# Substitutions in a minibinder against a DUF3572 protein

The target is a DUF3572 domain-containing protein from Hyphomicrobiales.

Target sequence: MQSFGNRRFPGKNDPSRERAETLAIEALGYIAGDAKALERFMSLSGLQPDNLRAAAAEPGFLAGVLDFLASDETLLLAFTANAGRNPGEVERARLALAPAGEAI

Starting binder sequence: MSKEEKEELEAFKKLSLFVLDIIIDLLFRAGKDFGVPEKGLRKAFNAHLNAVLANMTKKERKKYRKEKTKDFEEMLKKLRKVLAAEEAEAN

Structure prediction before any mutation:
């Protein structure tokens, strides 16, 4: 169900988006500290060192990090256990970072 | 460890440090665009730094902790200037 009241610029002063941004950055850092996870992330995302900074500046980069994490169940469970987080928080963060609301 | 394995480890370390630089950029945007307070930015930065450094020697950890902490503090200085400018315009 769409959430009424969302503005054109959701994010500023939106605690759920703040938490989702923070969680996605935490996930990227976790991935970056694990050689196999980082290799898979770069490979599956079509990323190389020379395009990574530009990719990170694109809207939706962090949503893509969470999409990668959610697609790898073993990594997802390892990350959330390490971070003291619930895997459901990752799904909620994915929804919060989506440019369009999810319809149910 | 083979020569190939040593080269792969060094490439991973460099890439991991580069991703940490990108994380600093992302933390700036989180503070500026999404209002994440400095306490949260610092917590996230320290967690990332510690994760990246876990793959390094004691000497490397000391070196890069100093360098990357300096980069992070410079980012916070820029963020404070931007936020102060936005507050002044709001008056």
């Amino acid at each position: 169900m769409q959430s009424f009241g969302n503005r054109r610029f959701p994010g500023k002063n939106d605690p759920s988006r703040e938490r989702a941004e923070t969680l996605a950055i935490e996930a990227l850092g976790y991935i970056a500290g694990d050689a196999k996870a980082l290799e898979r992330f770069m490979s599956l995302s079509g990323l190389q060192p020379d395009n990574l900074r530009a990719a990170a500046a694109e809207p939706g980069f962090l949503a893509g990090v969470l999409d990668f994490l959610a697609s790898d169940e073993t990594l997802l469970l390892a990350f959330t256990a390490n971070a003291g987080r619930n895997p459901g928080e990752v799904e909620r963060a994915r929804l919060a970072l989506a440019p369009a609301g999810e319809a149910i | 460890m083979s020569k190939e394995e040593k080269e792969e480890l060094e490439a991973f370390k460099k890439l991991s440090l580069f991703v940490l630089d990108i994380i600093i950029d992302l933390l700036f945007r989180a503070g500026k665009d999404f209002g994440v307070p400095e306490k949260g930015l610092r917590k996230a930065f320290n967690a990332h730094l510690n994760a990246v450094l876990a793959n390094m020697t004691k000497k490397e950890r000391k070196k890069y902790r100093k360098e990357k902490t300096k980069d992070f503090e410079e980012m916070l200085k820029k963020l404070r200037k931007v936020l102060a400018a936005e507050e002044a315009e709001a008056n």

Every structure here is predicted, and every binding outcome is inferred from those models rather than measured.

1. L26V shortens Leu26 in the binder's first helix, which rests against target Ile25 and Leu62. Computed binding goes down sharply from that of the starting design, which remains the parent sequence. The mutant has no reliable bound model. Valine probably lacks the reach for this hydrophobic patch, and it also suits a helix less well.

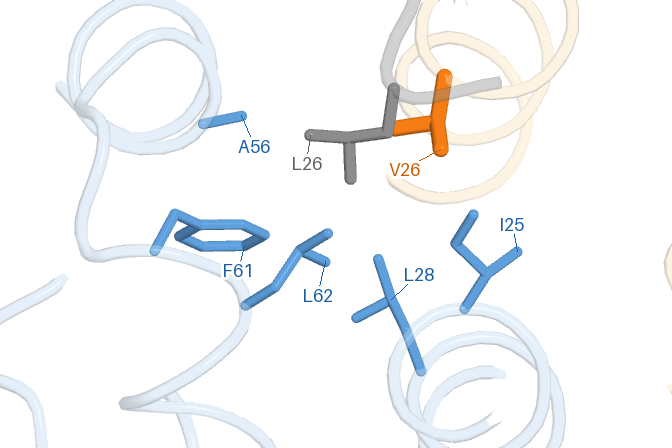
L26V near target Ile25, Leu28, Ala56, Phe61 and Leu62, with the old side chain gray, the new one orange and target residues blue. Here and below, any dashes link polar atoms that lie close in one sampled model; some don't hold up in repeat predictions, and the text doesn't count them.

2. F12A and R29M change the first helix together. Binder Phe12 covers target Ala32 through Ala35 and Leu38, while binder Arg29 hydrogen-bonds to the target's Ala56 backbone and touches Ala57. The predicted loss is large, and the binder's placement becomes uncertain. Losing either the aromatic surface or the hydrogen-bond donor could be responsible.

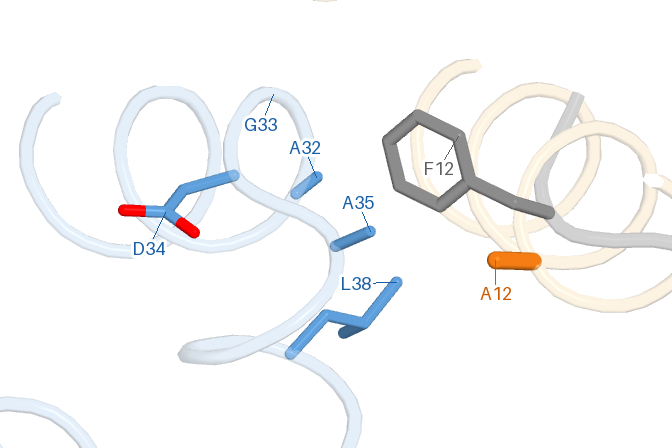
F12A beside target Ala32, Gly33, Asp34, Ala35 and Leu38.

3. I22S replaces binder Ile22, a first-helix residue lying against target Leu52 and Arg53. The predicted effect is strongly negative, with no convincing complex. A small, polar serine presumably cannot cover the leucine and the aliphatic stem of the arginine.

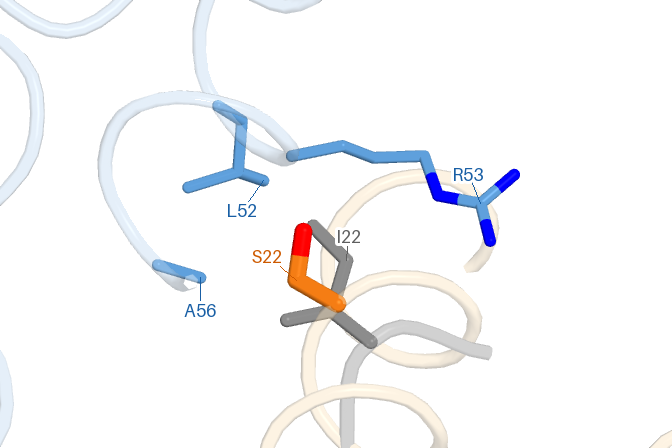
I22S with target Leu52, Arg53 and Ala56.

4. I22F puts an aromatic ring at the same contact with target Leu52 and Arg53. It is predicted to be severely damaging, and no dependable binding mode emerges. Taken with the serine result, this suggests that the site selects for size and shape as well as hydrophobicity.

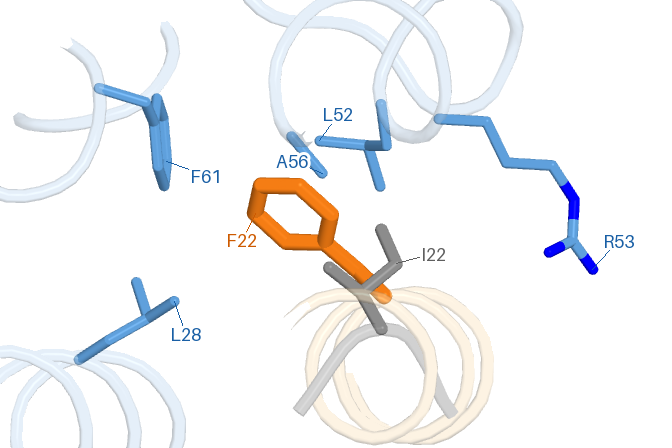
I22F among target Leu28, Leu52, Arg53, Ala56 and Phe61.

5. S16R enlarges binder Ser16, which grazes target Ala32 and Leu38 from the first helix. Computed binding falls steeply. The arginine only brushes target Ala32 and Gly33, and binder Phe12 loses target Leu38, although binder Leu26 gains target Ala56. The long, charged side chain may disturb neighboring packing while adding little of its own.

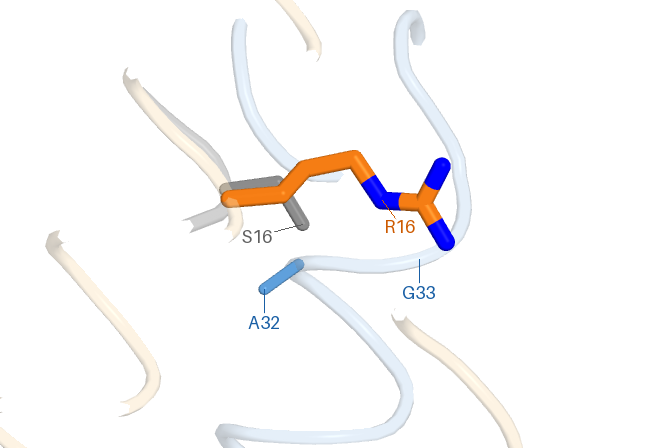
S16R next to target Ala32 and Gly33.

6. L27A trims binder Leu27, a first-helix contact with target Ile25. The substitution is predicted to be advantageous and enters the parent sequence. Alanine scarcely reaches Ile25, while binder His48 gains a hydrogen bond to the target's Gly29 backbone and leaves target Glu26. Less bulk may let the helices settle more comfortably on the target.

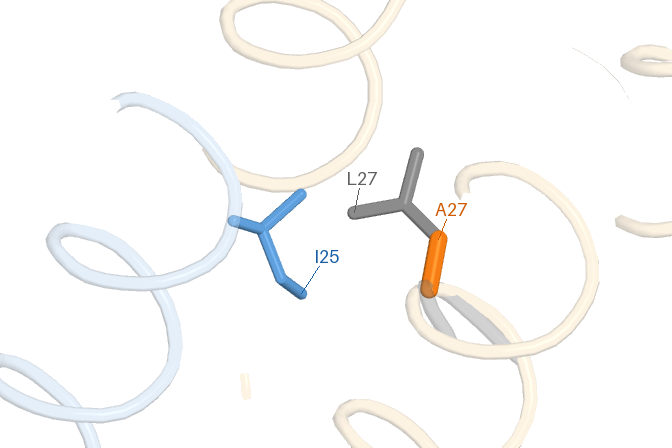
L27A opposite target Ile25.

7. D21L removes the charge of binder Asp21, which sits in the first helix in marginal contact with target Arg53. A large predicted loss follows, leaving no trustworthy bound arrangement. So faint a contact does not explain the result, though the aspartate may offer longer-range attraction to the arginine.

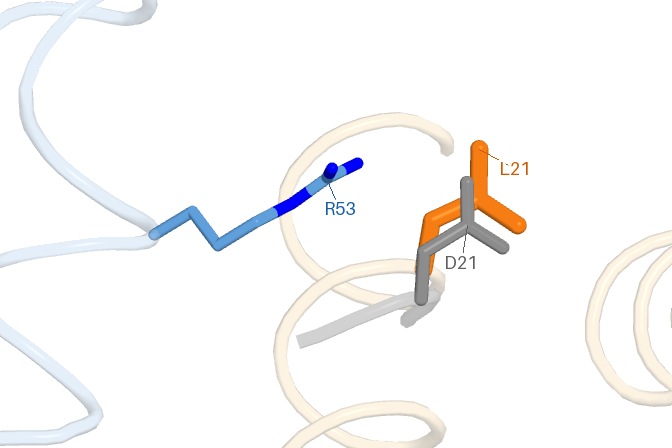
D21L near target Arg53.

8. E86A replaces Glu86 in the binder's third helix, the salt-bridge partner of target Lys12. It is predicted to be tolerated, with essentially no change, and the parent sequence keeps glutamate. Alanine makes no lasting target contact, and the backbone of binder Lys32 also loses its hydrogen bond to Lys12. These links to a target loop appear to contribute little.

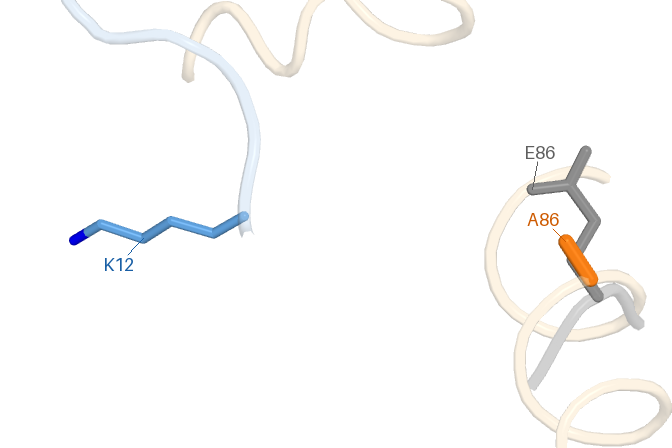
E86A with target Lys12.

9. F18R and H48Y alter two binder helices. Phe18, in the first, meets target Pro49, Leu52 and Arg53; His48, in the second, touches target Gly29 and Ala32 and hydrogen-bonds to the Gly29 backbone. The pair is predicted to destabilize the complex greatly. Arg18 retains only Pro49, Tyr48 keeps the packing without the hydrogen bond, and binder Arg29 loses target Ala56 and Ala57. Either reduced hydrophobic cover at 18 or added bulk at 48 could be the cause.

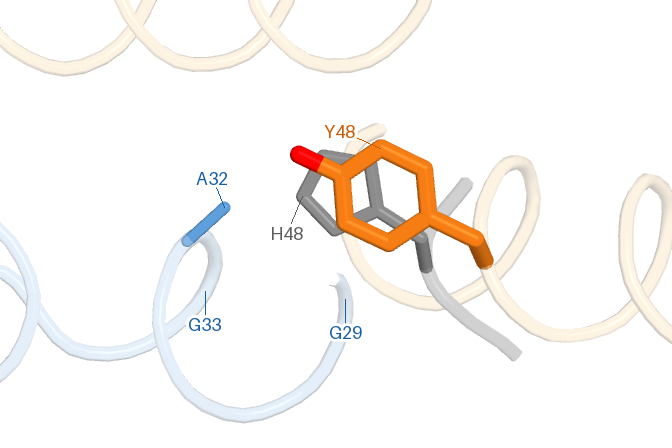
H48Y facing target Gly29, Ala32 and Gly33.

10. L15F enlarges binder Leu15, which contacts target Leu38, Met42 and Pro49 from the first helix. Computed binding goes far down. Phenylalanine keeps those partners and adds target Leu52, but binder Phe18 loses Pro49. The ring may crowd its neighbor, so touching more residues need not mean a better fit.

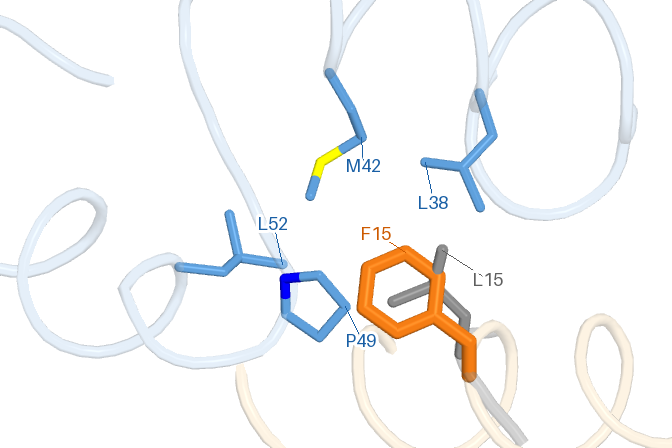
L15F among target Leu38, Met42, Pro49 and Leu52.

11. I23R introduces a charge at binder Ile23, a first-helix residue set against target Ile25 and Leu28. The predicted effect is heavily negative, and the mutant cannot be placed with confidence. Burying a long, charged side chain against nonpolar residues is the likely cost.

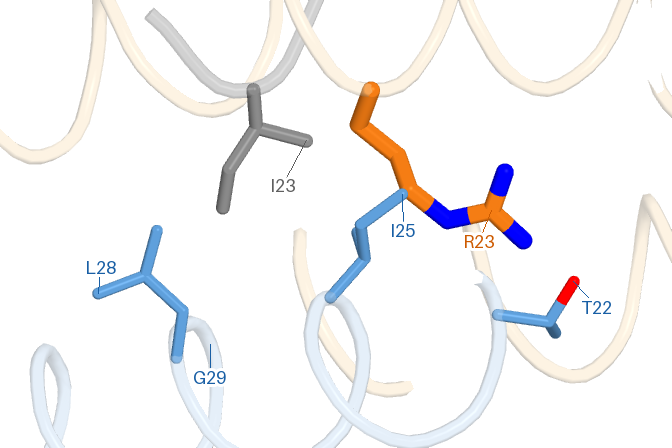
I23R near target Thr22, Ile25, Leu28 and Gly29.

12. G40D comes together with E86A. Binder Gly40, in the second helix, lightly touches target Thr22, and binder Glu86 pairs with target Lys12. The result is a predicted gain, and both substitutions join the parent sequence. The links to Lys12 disappear, and Asp40 lies near the like-charged target Glu18, so the contacts do not explain the improvement. Because E86A alone is neutral, G40D is the likelier source, perhaps by replacing a flexible glycine in a helix.

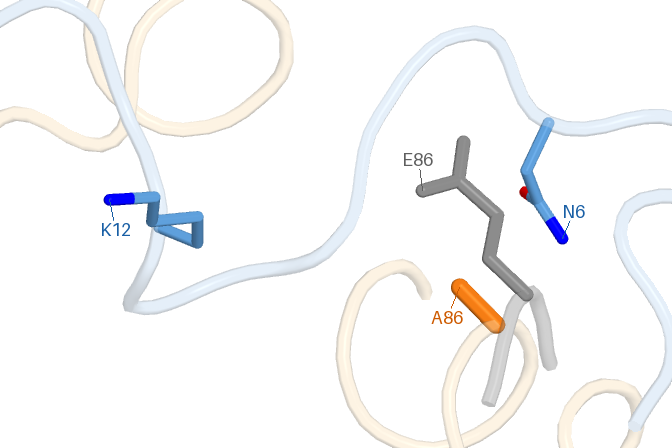
E86A beside target Asn6 and Lys12.

13. A51N changes binder Ala51, which just reaches target Gly33 from the second helix. Computed binding goes down. Asparagine makes only glancing contact with target Gly29, Tyr30 and Gly33, and binder His48 loses target Ala32. The amide probably takes up room without finding a hydrogen-bond partner.

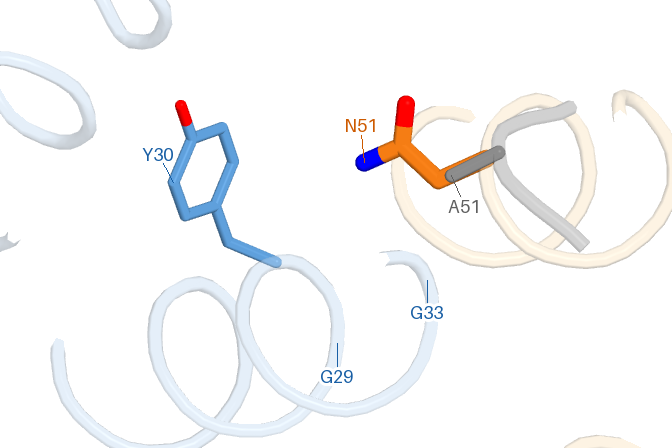
A51N opposite target Gly29, Tyr30 and Gly33.

14. F18I and N55E replace binder Phe18, here against target Leu52 and Arg53, and second-helix Asn55, which skims target Gly33. Together they are predicted to be highly damaging. Ile18 contacts target Pro49, Leu52 and Arg53, while Glu55 has no steady partner. The binder shifts, gaining some contacts elsewhere, but its Phe12 loses target Gly33 and Asp34 and its Leu15 loses target Leu38. That displacement may explain the loss, which cannot be assigned to either substitution alone.

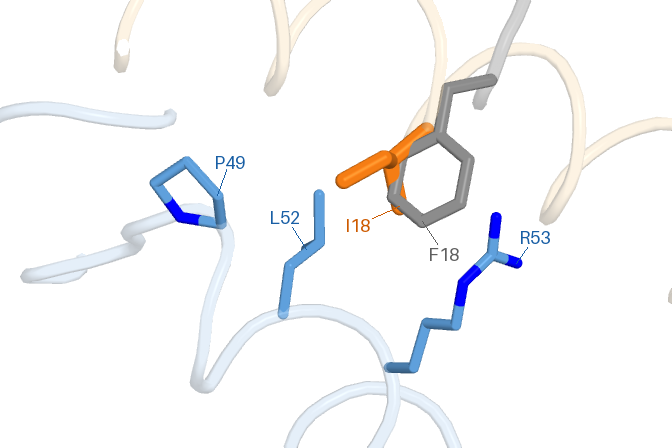
F18I with target Pro49, Leu52 and Arg53.

15. L26G and F34Q both fall in the binder's first helix, where Leu26 meets target Ile25, Phe61 and Leu62, and Phe34 lies along target Arg17 and Glu21. The predicted loss is large, with no well-defined complex. Glycine removes a hydrophobic side chain and may loosen the helix. This fits the L26V result, but leaves the effect of F34Q unknown.

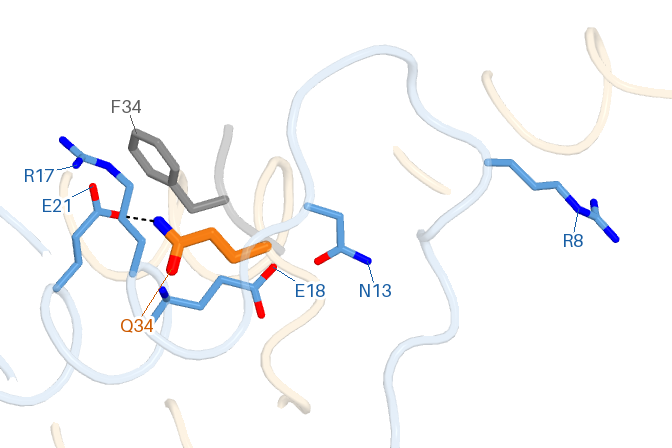
F34Q near target Arg8, Asn13, Arg17, Glu18 and Glu21.

16. S16N replaces binder Ser16, which in the current parent sequence hydrogen-bonds to the target's Ala32 backbone. The predicted effect is negative. Asparagine keeps the bond and adds packing against Ala32, so the contacts give no clear reason. With S16R, it suggests limited room at this position.

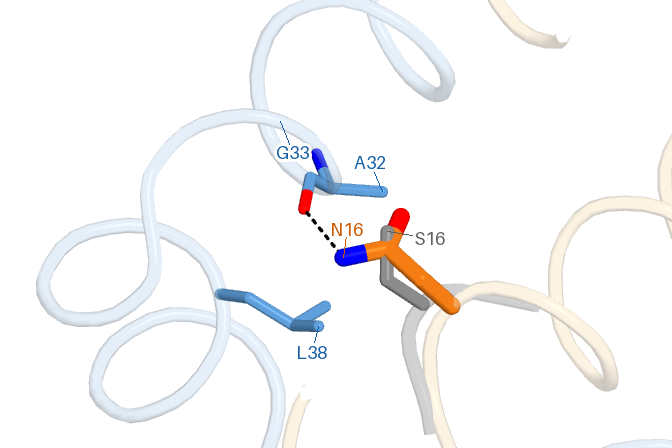
S16N beside target Ala32, Gly33 and Leu38.

17. A86E restores glutamate at binder Ala86, which has no persistent target contact. Computed binding is about unchanged, and the parent sequence keeps alanine. The salt bridge to target Lys12 returns without evident benefit, supporting G40D as the source of the gain in mutant 12.

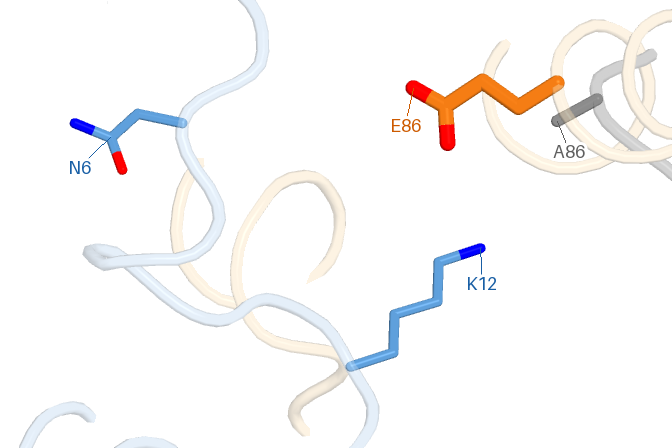
A86E with target Asn6 and Lys12.

18. H48A removes the ring of binder His48, which rests on target Gly29 and Ala32 and hydrogen-bonds to the Gly29 backbone. It is predicted to stabilize the complex and is carried forward. Alanine only grazes target Ile25 and Gly29, but binder Ala30 now meets target Glu21, and binder Ala44 meets target Thr22. Binder Ser16 trades its hydrogen bond to Ala32 for packing. A closer fit between the helices plausibly outweighs the lost bonds.

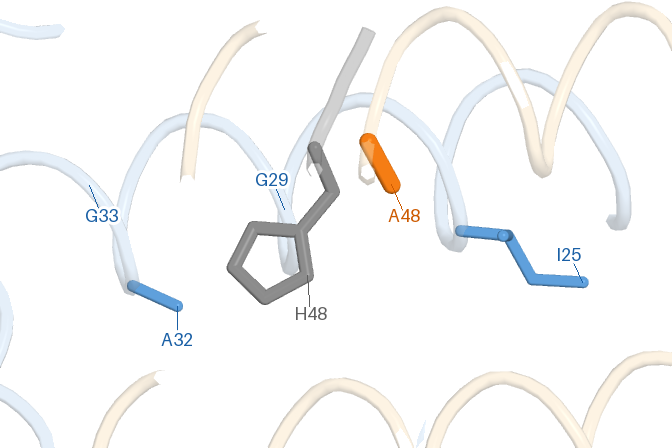
H48A facing target Ile25, Gly29, Ala32 and Gly33.

The best design carries L27A, G40D, H48A and E86A, and its computed binding is far above that of the starting design.

Final binder sequence: MSKEEKEELEAFKKLSLFVLDIIIDLAFRAGKDFGVPEKDLRKAFNAALNAVLANMTKKERKKYRKEKTKDFEEMLKKLRKVLAAAEAEAN

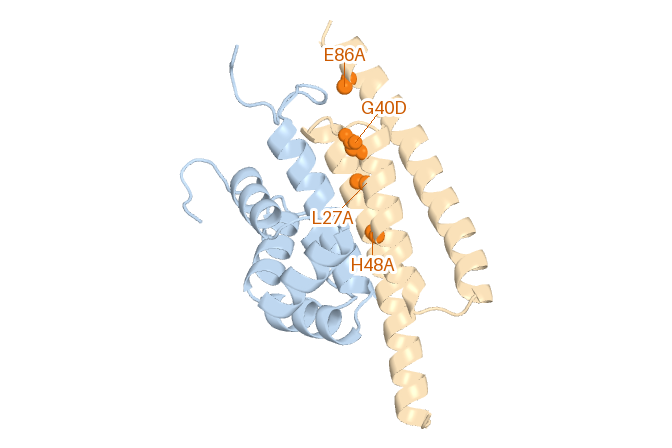
The final complex, with the target pale blue, the binder pale orange and side chains that differ from the start as orange spheres.

The predictions favor a binder whose first helix lays closely fitted hydrophobic side chains on the target. Binder Leu15 covers target Leu38 and Met42, Ile22 meets target Leu52 and Arg53, Ile23 meets target Leu28, and Leu26 reaches target Ile25, Ala56, Phe61 and Leu62. The binder's aromatic Phe12, Phe18 and Phe34 and its backbone-binding Arg29 look worth keeping, although they are changed only in double mutants. Acidic residues near target Arg53 also appear suitable: binder Asp21 is preferred to leucine, and the untested Asp25 forms a salt bridge there.

Around this core, the predictions favor small binder residues, with serine at 16 and alanine at 27, 48 and 51, facing the target helix from Ile25 to Gly33. Aspartate is preferred to glycine at binder position 40, while the salt bridge to target Lys12 appears dispensable. The models argue against shortening binder residues 22 or 26, placing phenylalanine at 15 or 22, or introducing arginine at 16 or 23.